The target is a cyclic nucleotide-binding domain-containing protein from Candidatus Marinimicrobia, possibly just one domain of it. The binding site combines a pair of strands with a neighbouring helix.

Target sequence: MISEENKKLLFSASIFSGLSTEQLSGVLDVAEEVSFSEGDVIMTEGEEGGELYVVIEGKVQIEKSAGEGSTIKIAQSEQRGMMLGEMSLVDMKPRSATVRADSDLKMVSISRESLADIFDKDPKVLATISLNIARALSDRLRHSNDMLTDFFGHFTA

The starting design is a 65-residue minibinder: SFVFEVYWRSRQGRNVYVRLEYEGDEQEALAALDLLVAAAKTGSEDAVRRLLRVPERHGFRTERR

Predicted structure:
Amino acid sequence: MISEENKKLLFSASIFSGLSTEQLSGVLDVAEEVSFSEGDVIMTEGEEGGELYVVIEGKVQIEKSAGEGSTIKIAQSEQRGMMLGEMSLVDMKPRSATVRADSDLKMVSISRESLADIFDKDPKVLATISLNIARALSDRLRHSNDMLTDFFGHFTA
Amino acid sequence: SFVFEVYWRSRQGRNVYVRLEYEGDEQEALAALDLLVAAAKTGSEDAVRRLLRVPERHGFRTERR
Repeated sequence: MISEENKKLLFSASIFSGLSTEQLSGVLDVAEEVSFSEGDVIMTEGEEGGELYVVIEGKVQIEKSAGEGSTIKIAQSEQRGMMLGEMSLVDMKPRSATVRADSDLKMVSISRESLADIFDKDPKVLATISLNIARALSDRLRHSNDMLTDFFGHFTA
Repeated sequence: SFVFEVYWRSRQGRNVYVRLEYEGDEQEALAALDLLVAAAKTGSEDAVRRLLRVPERHGFRTERR
């Protein structure tokens, strides 16, 4: 059962942008509130996963292998509304990163099966969530392109 | 803000640890993570060092000594 305060935080999450109050309530009816302690692993790079997570409160650390014992980690002081595991949910490929709790952590978990149930009942809701995921990935792609352009422009200028 | 920790072992076996602050948004930080991973996977110290030397153009501020 997701609290009213936590529901308010989820309204501001970009993944749920454009949903009405009733539509978001329907999503949250199939969501599960989950908690982690500092150091707990939420998902492991290279493993299968069927859940999308949205941070309510706490910090996560995202880790990616960079070959032969090398890792690159990113952490943030505030990560409310951050979505995790969205790519595996969309493309059904293994987790692209390891996600670890960097504090006591509270999130919602939404399974692939639960999203399929949402689609069967109201396809517009899943379409909206999918578009929000696509927008986040499009933004990330644009930033990658800008960074590469600046990087190569530095060498060629 | 975001903090990157780069734990990287070069092809020559040298261990490199770098800590960077990033003041941009989430999608910029996630894009930067992927670029750093790609550079590190080449095994090229030059590629990693060059990417780490462009912190102000992408909101990075280095704390490396």

The binder's first strand pairs with the backbone of target T71, K73 and A75. Its first helix reaches both the target's strands and the target helix around R140 and M147, while its second helix lies near target F151. All structures and binding outcomes here are computed predictions rather than measurements. Each step mutates the best design so far, called the reference, and is compared with it.

## Step 1: S1->T

Binder S1 only grazes target A75, Q76 and S77. With threonine, predicted binding is unchanged. A backbone hydrogen bond to target S77 appears, but apparently adds little, and the reference stays.

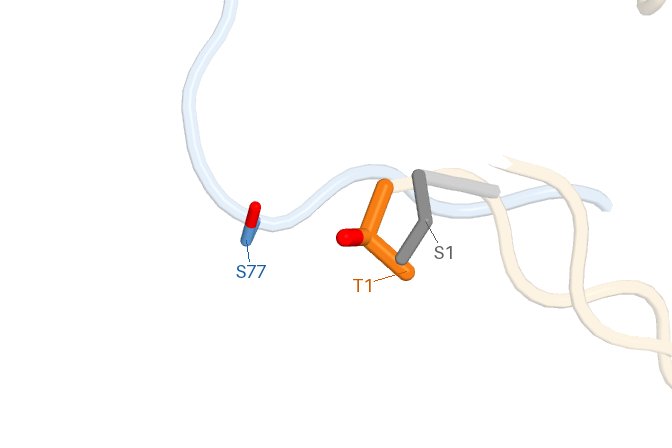
S1->T beside target S77, with the old side chain gray, the new one orange and the target's residues blue. These views use one predicted model apiece and draw its polar contacts as dashes; some don't hold up in repeat predictions, and the text doesn't count them.

## Step 2: Y7->L

Binder Y7 pairs with target T71 through its backbone. Leucine scores level with the reference. The hydrogen bond persists, suggesting that it does not need the aromatic ring.

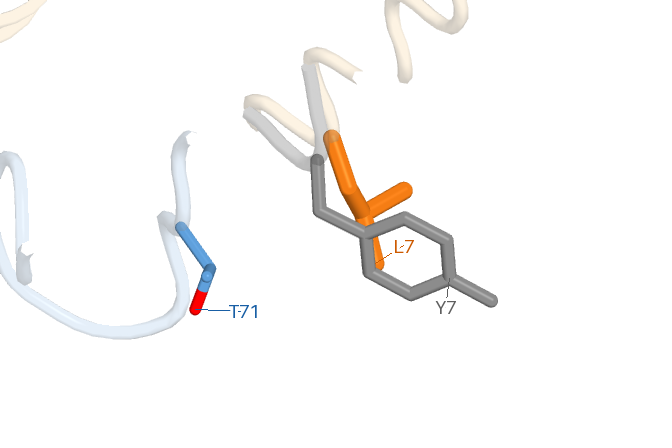
Y7->L beside target T71.

## Step 3: V3->I

On the same strand, binder V3 bonds to the backbone of target A75. Predicted binding is unchanged. Isoleucine keeps the bond and, like valine, is beta-branched and suited to strands.

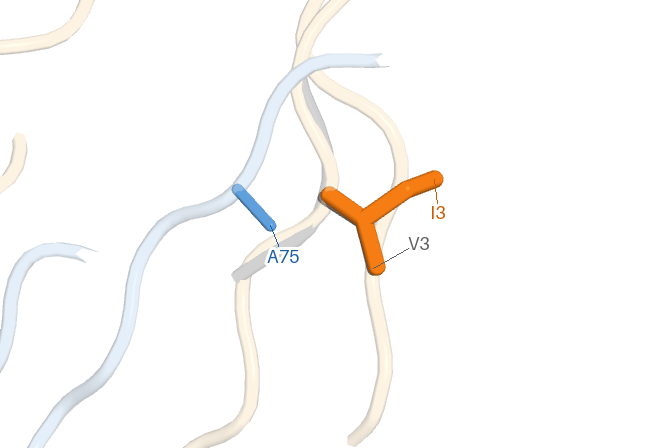
V3->I beside target A75.

## Step 4: E5->Q

Binder E5 makes a backbone hydrogen bond with target K73. Removing its charge brings neither a predicted gain nor a loss. Glutamine only brushes target K73, I74 and A75, so some looseness here seems tolerable.

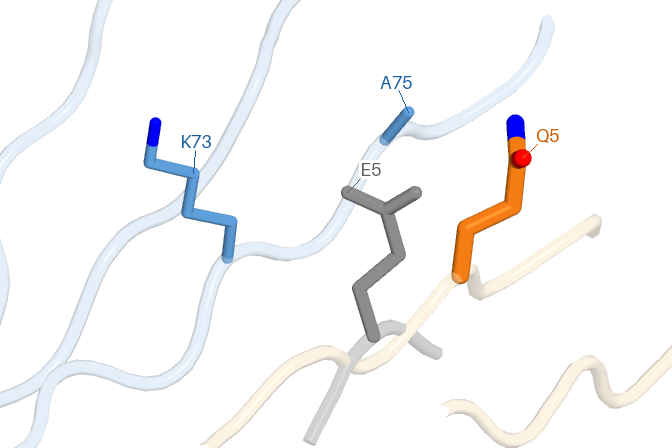
E5->Q with target K73 and A75.

## Step 5: F4->N and L30->A

Binder F4 rests on target I74, and L30, in the first helix, lies against target R140. The pair scores far below the reference, and the binder can no longer be placed reliably. Losing two large hydrophobic side chains probably undermines packing, though their effects cannot be separated.

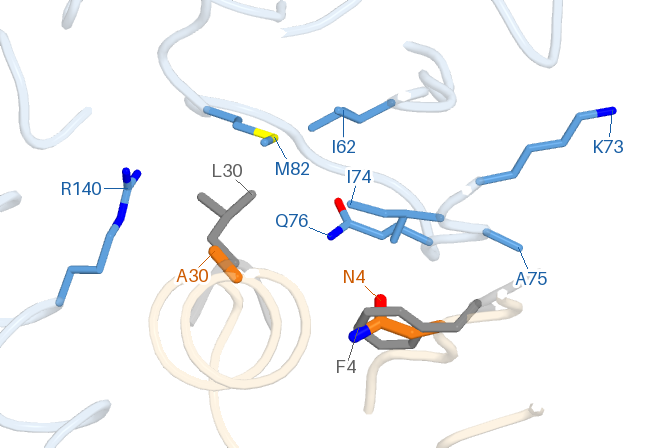
F4->N and L30->A amid target residues including I74, Q76 and R140.

## Step 6: E28->K

In the binder's first helix, E28 contacts target H143 and M147. Predicted binding is improved, and K28 is carried forward. Lysine touches the same two residues, so the contacts do not explain the gain. Its positive charge may suit a target helix bearing D139, D146 and D150.

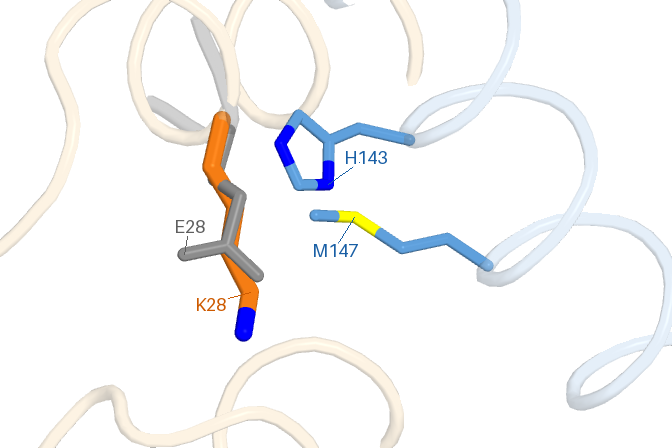
E28->K with target H143 and M147.

## Step 7: A47->L

A47, in the binder's second helix, has no lasting target contact. Leucine leaves predicted binding unchanged. It just reaches target F151 and F155, probably burying too little surface to matter.

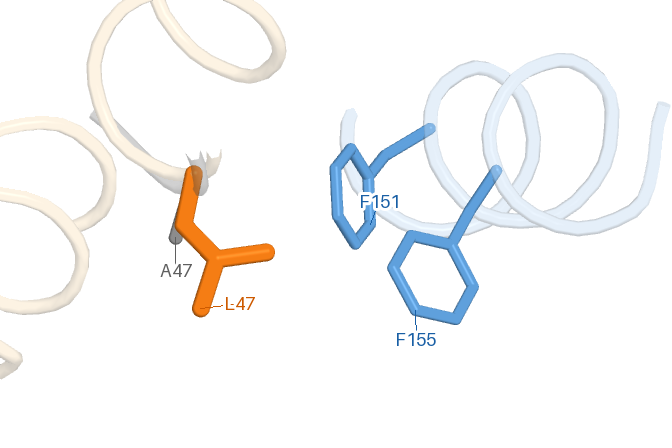
A47->L near target F151 and F155.

## Step 8: Y7->M and L35->A

Binder Y7 pairs with target T71, while L35 covers target M147 and L148. The result is a predicted loss. M7 keeps the backbone bond, but A35 reaches only M147, and hydrogen bonds to target S77, R140 and H143 disappear. Since position 7 tolerates leucine, shortening L35 is the likelier cause, though it is not tested alone.

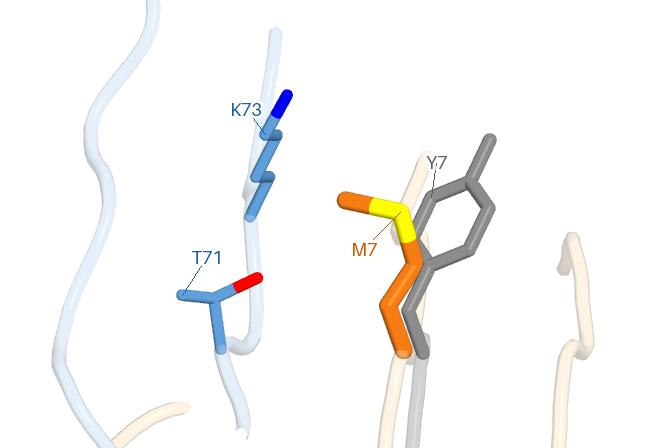
Y7->M with target T71 and K73.

## Step 9: V6->K and W8->H

These first-strand residues touch target I72 and S70, respectively. Predicted binding is sharply reduced, and no dependable arrangement of the complex emerges. A charge facing hydrophobic I72 is a plausible cause, but histidine could also contribute.

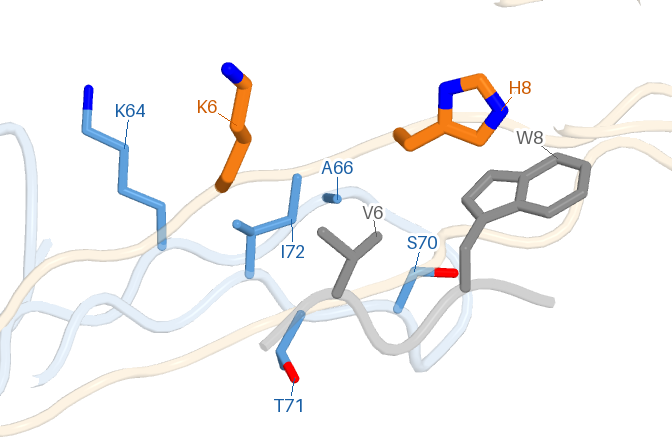
V6->K and W8->H laid onto the reference's pose, near target residues including S70 and I72.

## Step 10: Y22->K

Y22 sits in the binder's second strand, without steady contact with the target. The variant scores below the reference. Lysine makes no steady contact either, yet hydrogen bonds to target T71, S77 and H143 vanish as binder D34 gains a salt bridge to target R140. The effect is probably indirect, through the binder's own fold.

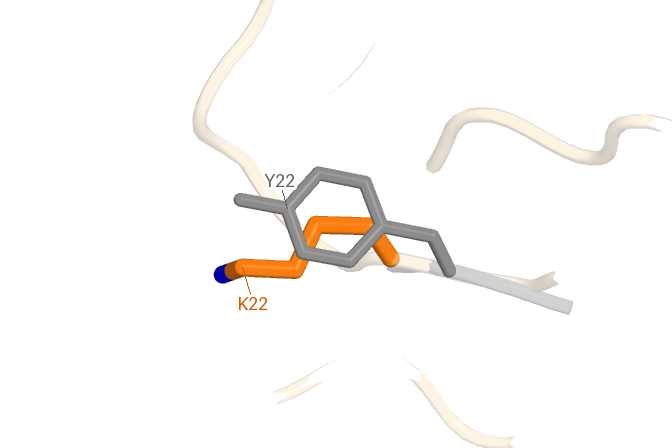
Y22->K, with no target residue close enough to draw.

## Step 11: V37->K and L51->Y

Binder V37 lies against target K64 and I72, and L51 against target F151. Together the mutations bring a predicted loss, although both positions keep their partners. Lysine beside target K64 may be repelled, or tyrosine may fit less well than leucine.

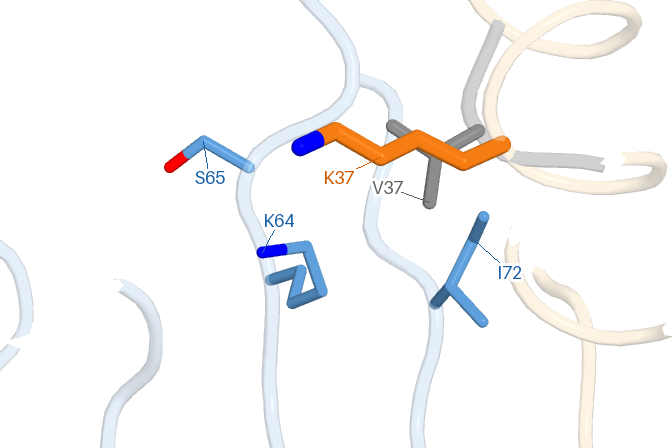
V37->K with target K64, S65 and I72.

## Step 12: W8->F and S44->D

Binder W8 leans on target S70, while the loop residue S44 has no regular target partner. This pair scores above the reference, and both mutations are kept. F8 only skims S70 and D44 gains no steady contact, so the interface offers no clear explanation. Either might help the binder's fold.

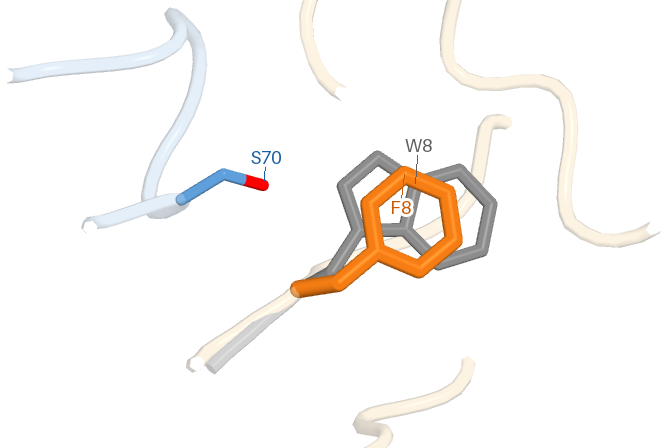
W8->F beside target S70.

## Step 13: E26->M and F60->Q

Binder E26, in the first helix, touches target M82, and the loop residue F60 grazes target M147. Predicted binding is reduced. M26 adds target Q76, but Q60 and binder K28 both lose M147. The phenylalanine may support packing there, though either mutation could be responsible.

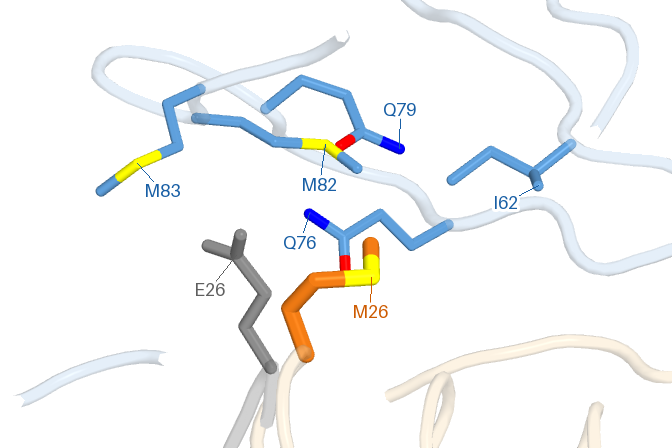
E26->M among target residues including Q76 and M82.

## Step 14: L30->Q

Binder L30 lies along target R140. Glutamine gives a predicted loss. It still touches R140, but neighbouring binder A31 no longer does. A hydrophobic side chain probably suits the arginine's carbon stem better, which would also fit step 5.

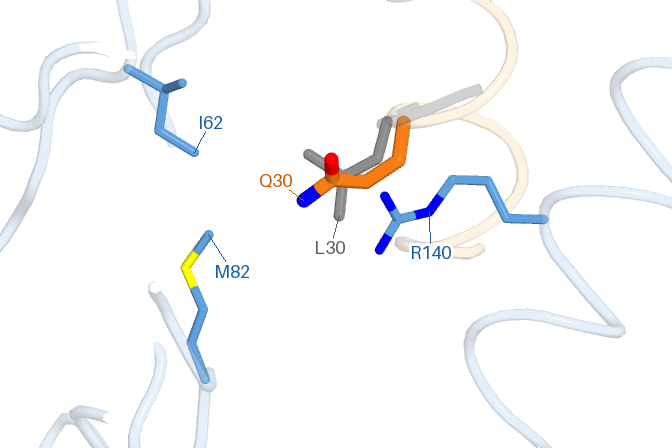
L30->Q with target I62, M82 and R140.

## Step 15: L33->Y

From the binder's first helix, L33 contacts target K64 and I72. Tyrosine scores below the reference. It hydrogen-bonds to the backbone of target K64 and touches I72 and I74, while binder D34 switches its salt bridge from K64 to R140 and binder Q27 loses its hydrogen bond to R140. Accommodating the ring may cost more than its contacts return.

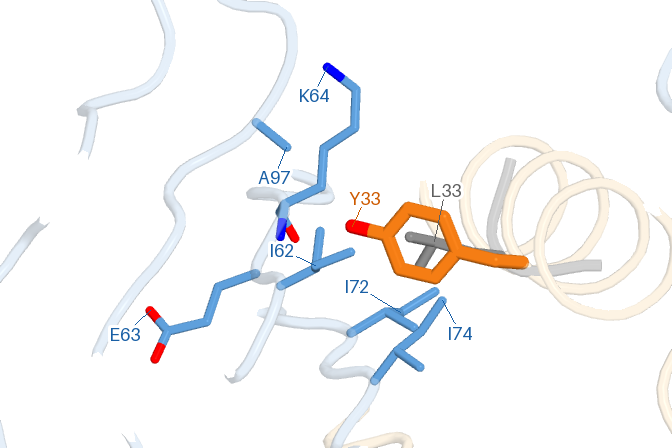
L33->Y among target residues including K64, I72 and I74.

## Step 16: F2->K and V37->F

Binder F2 covers target I74 and Q76, and V37 meets target K64, A66 and I72. Predicted binding is unchanged. K2 makes only glancing contacts, and F37 keeps K64 and I72. The strand pairing slides by two residues, joining binder V3 to target S77 and binder E5 to target A75, so new contacts may offset lost ones. Neither mutation is kept.

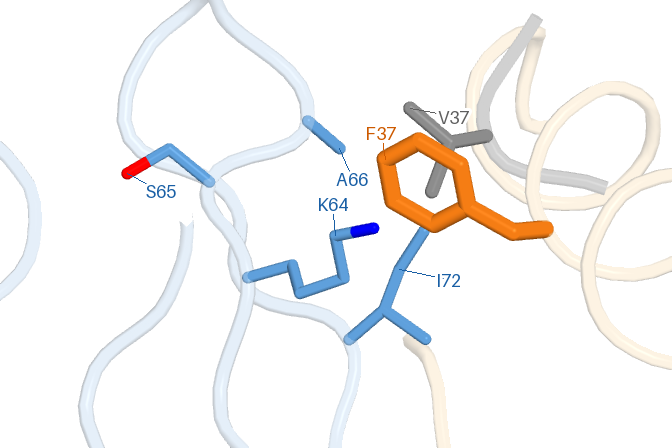
V37->F with target K64, S65, A66 and I72.

## Step 17: A31->Y

Binder A31 nestles against target R140, H143 and S144. Enlarging it reduces predicted binding. Tyrosine keeps R140 and S144 but trades H143 for M147, and is probably too bulky where the helices approach closely.

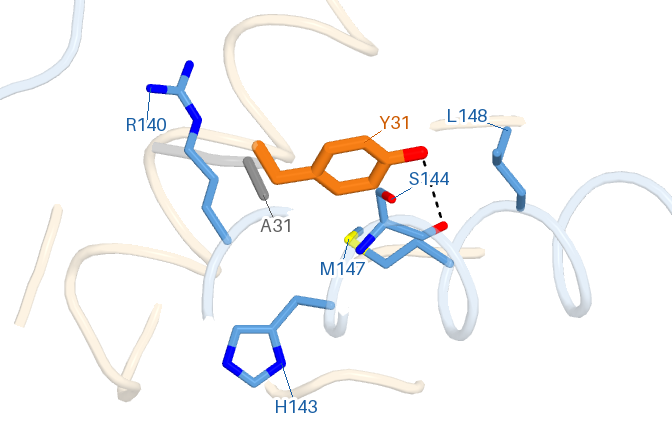
A31->Y with target R140, H143, S144, M147 and L148.

## Step 18: P55->F

P55 lies in the binder's second helix with no persistent target contact. Phenylalanine brings a large predicted gain and joins the reference. It rests on target M147 and the binder shifts: V3 pairs with target S77, F4 meets target Q76, and F2 leaves target I74 and Q76.

The ring likely buries more of the methionine, and removing proline may also steady the helix. A similar strand shift brings no gain in step 16, so the slide alone seems an unlikely explanation.

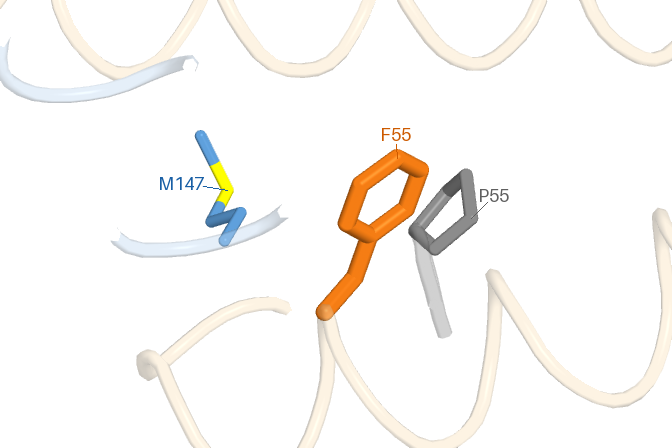
P55->F beside target M147.

## Step 19: V37->I and V54->Y

Binder V37 now touches target I74, and V54, in the second helix, meets target M147, D150 and F151. The pair scores below the reference. I37 adds target K64 and Y54 hydrogen-bonds to D150, but binder F55 loses M147 and binder R57 loses its salt bridge to D150. Added bulk may displace more useful contacts, though neither mutation is tested alone.

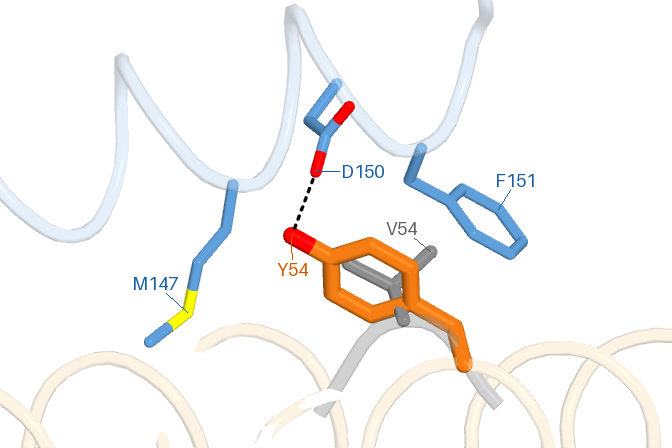
V54->Y with target M147, D150 and F151.

## The resulting design

The best design is that of step 18, carrying W8->F, E28->K, S44->D and P55->F. It scores far above the start, and its interface is predicted with confidence.

Final sequence: SFVFEVYFRSRQGRNVYVRLEYEGDEQKALAALDLLVAAAKTGDEDAVRRLLRVFERHGFRTERR

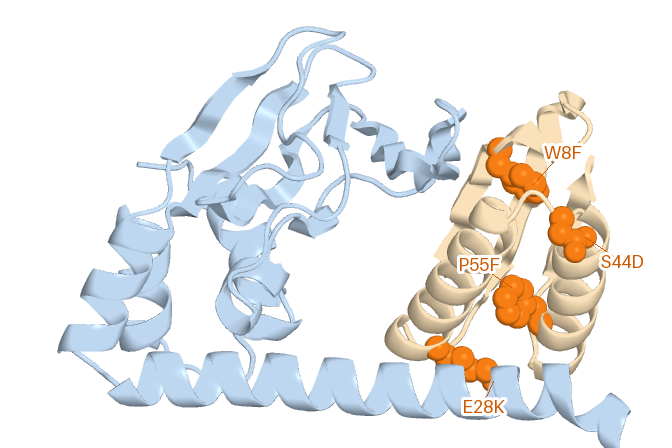
The final complex, with the target pale blue, the binder pale orange and side chains that differ from the start as orange spheres.

## What this target wants

Along the target's strands, the predictions favor backbone pairing, here from binder V3, E5 and Y7 to target S77, A75 and K73. These binder positions tolerate the single substitutions tried before the shift. Between them, hydrophobic F4 and V6 appear more demanding, although that evidence comes from paired mutations.

Against the target's helix, the predictions favor leucine at binder position 30 beside R140, a small residue at 31, and lysine over glutamate at 28. They also favor hydrophobic cover for target M147, from binder F55 and probably L35.

They disfavor a polar residue at binder position 30, tyrosine at 31 or 33, and lysine at 22, even though that position makes no steady target contact. Paired mutations also cast doubt on lysine at 6 or 37 and extra bulk at 54. A new hydrogen bond does not by itself bring a predicted gain, particularly when it displaces existing contacts.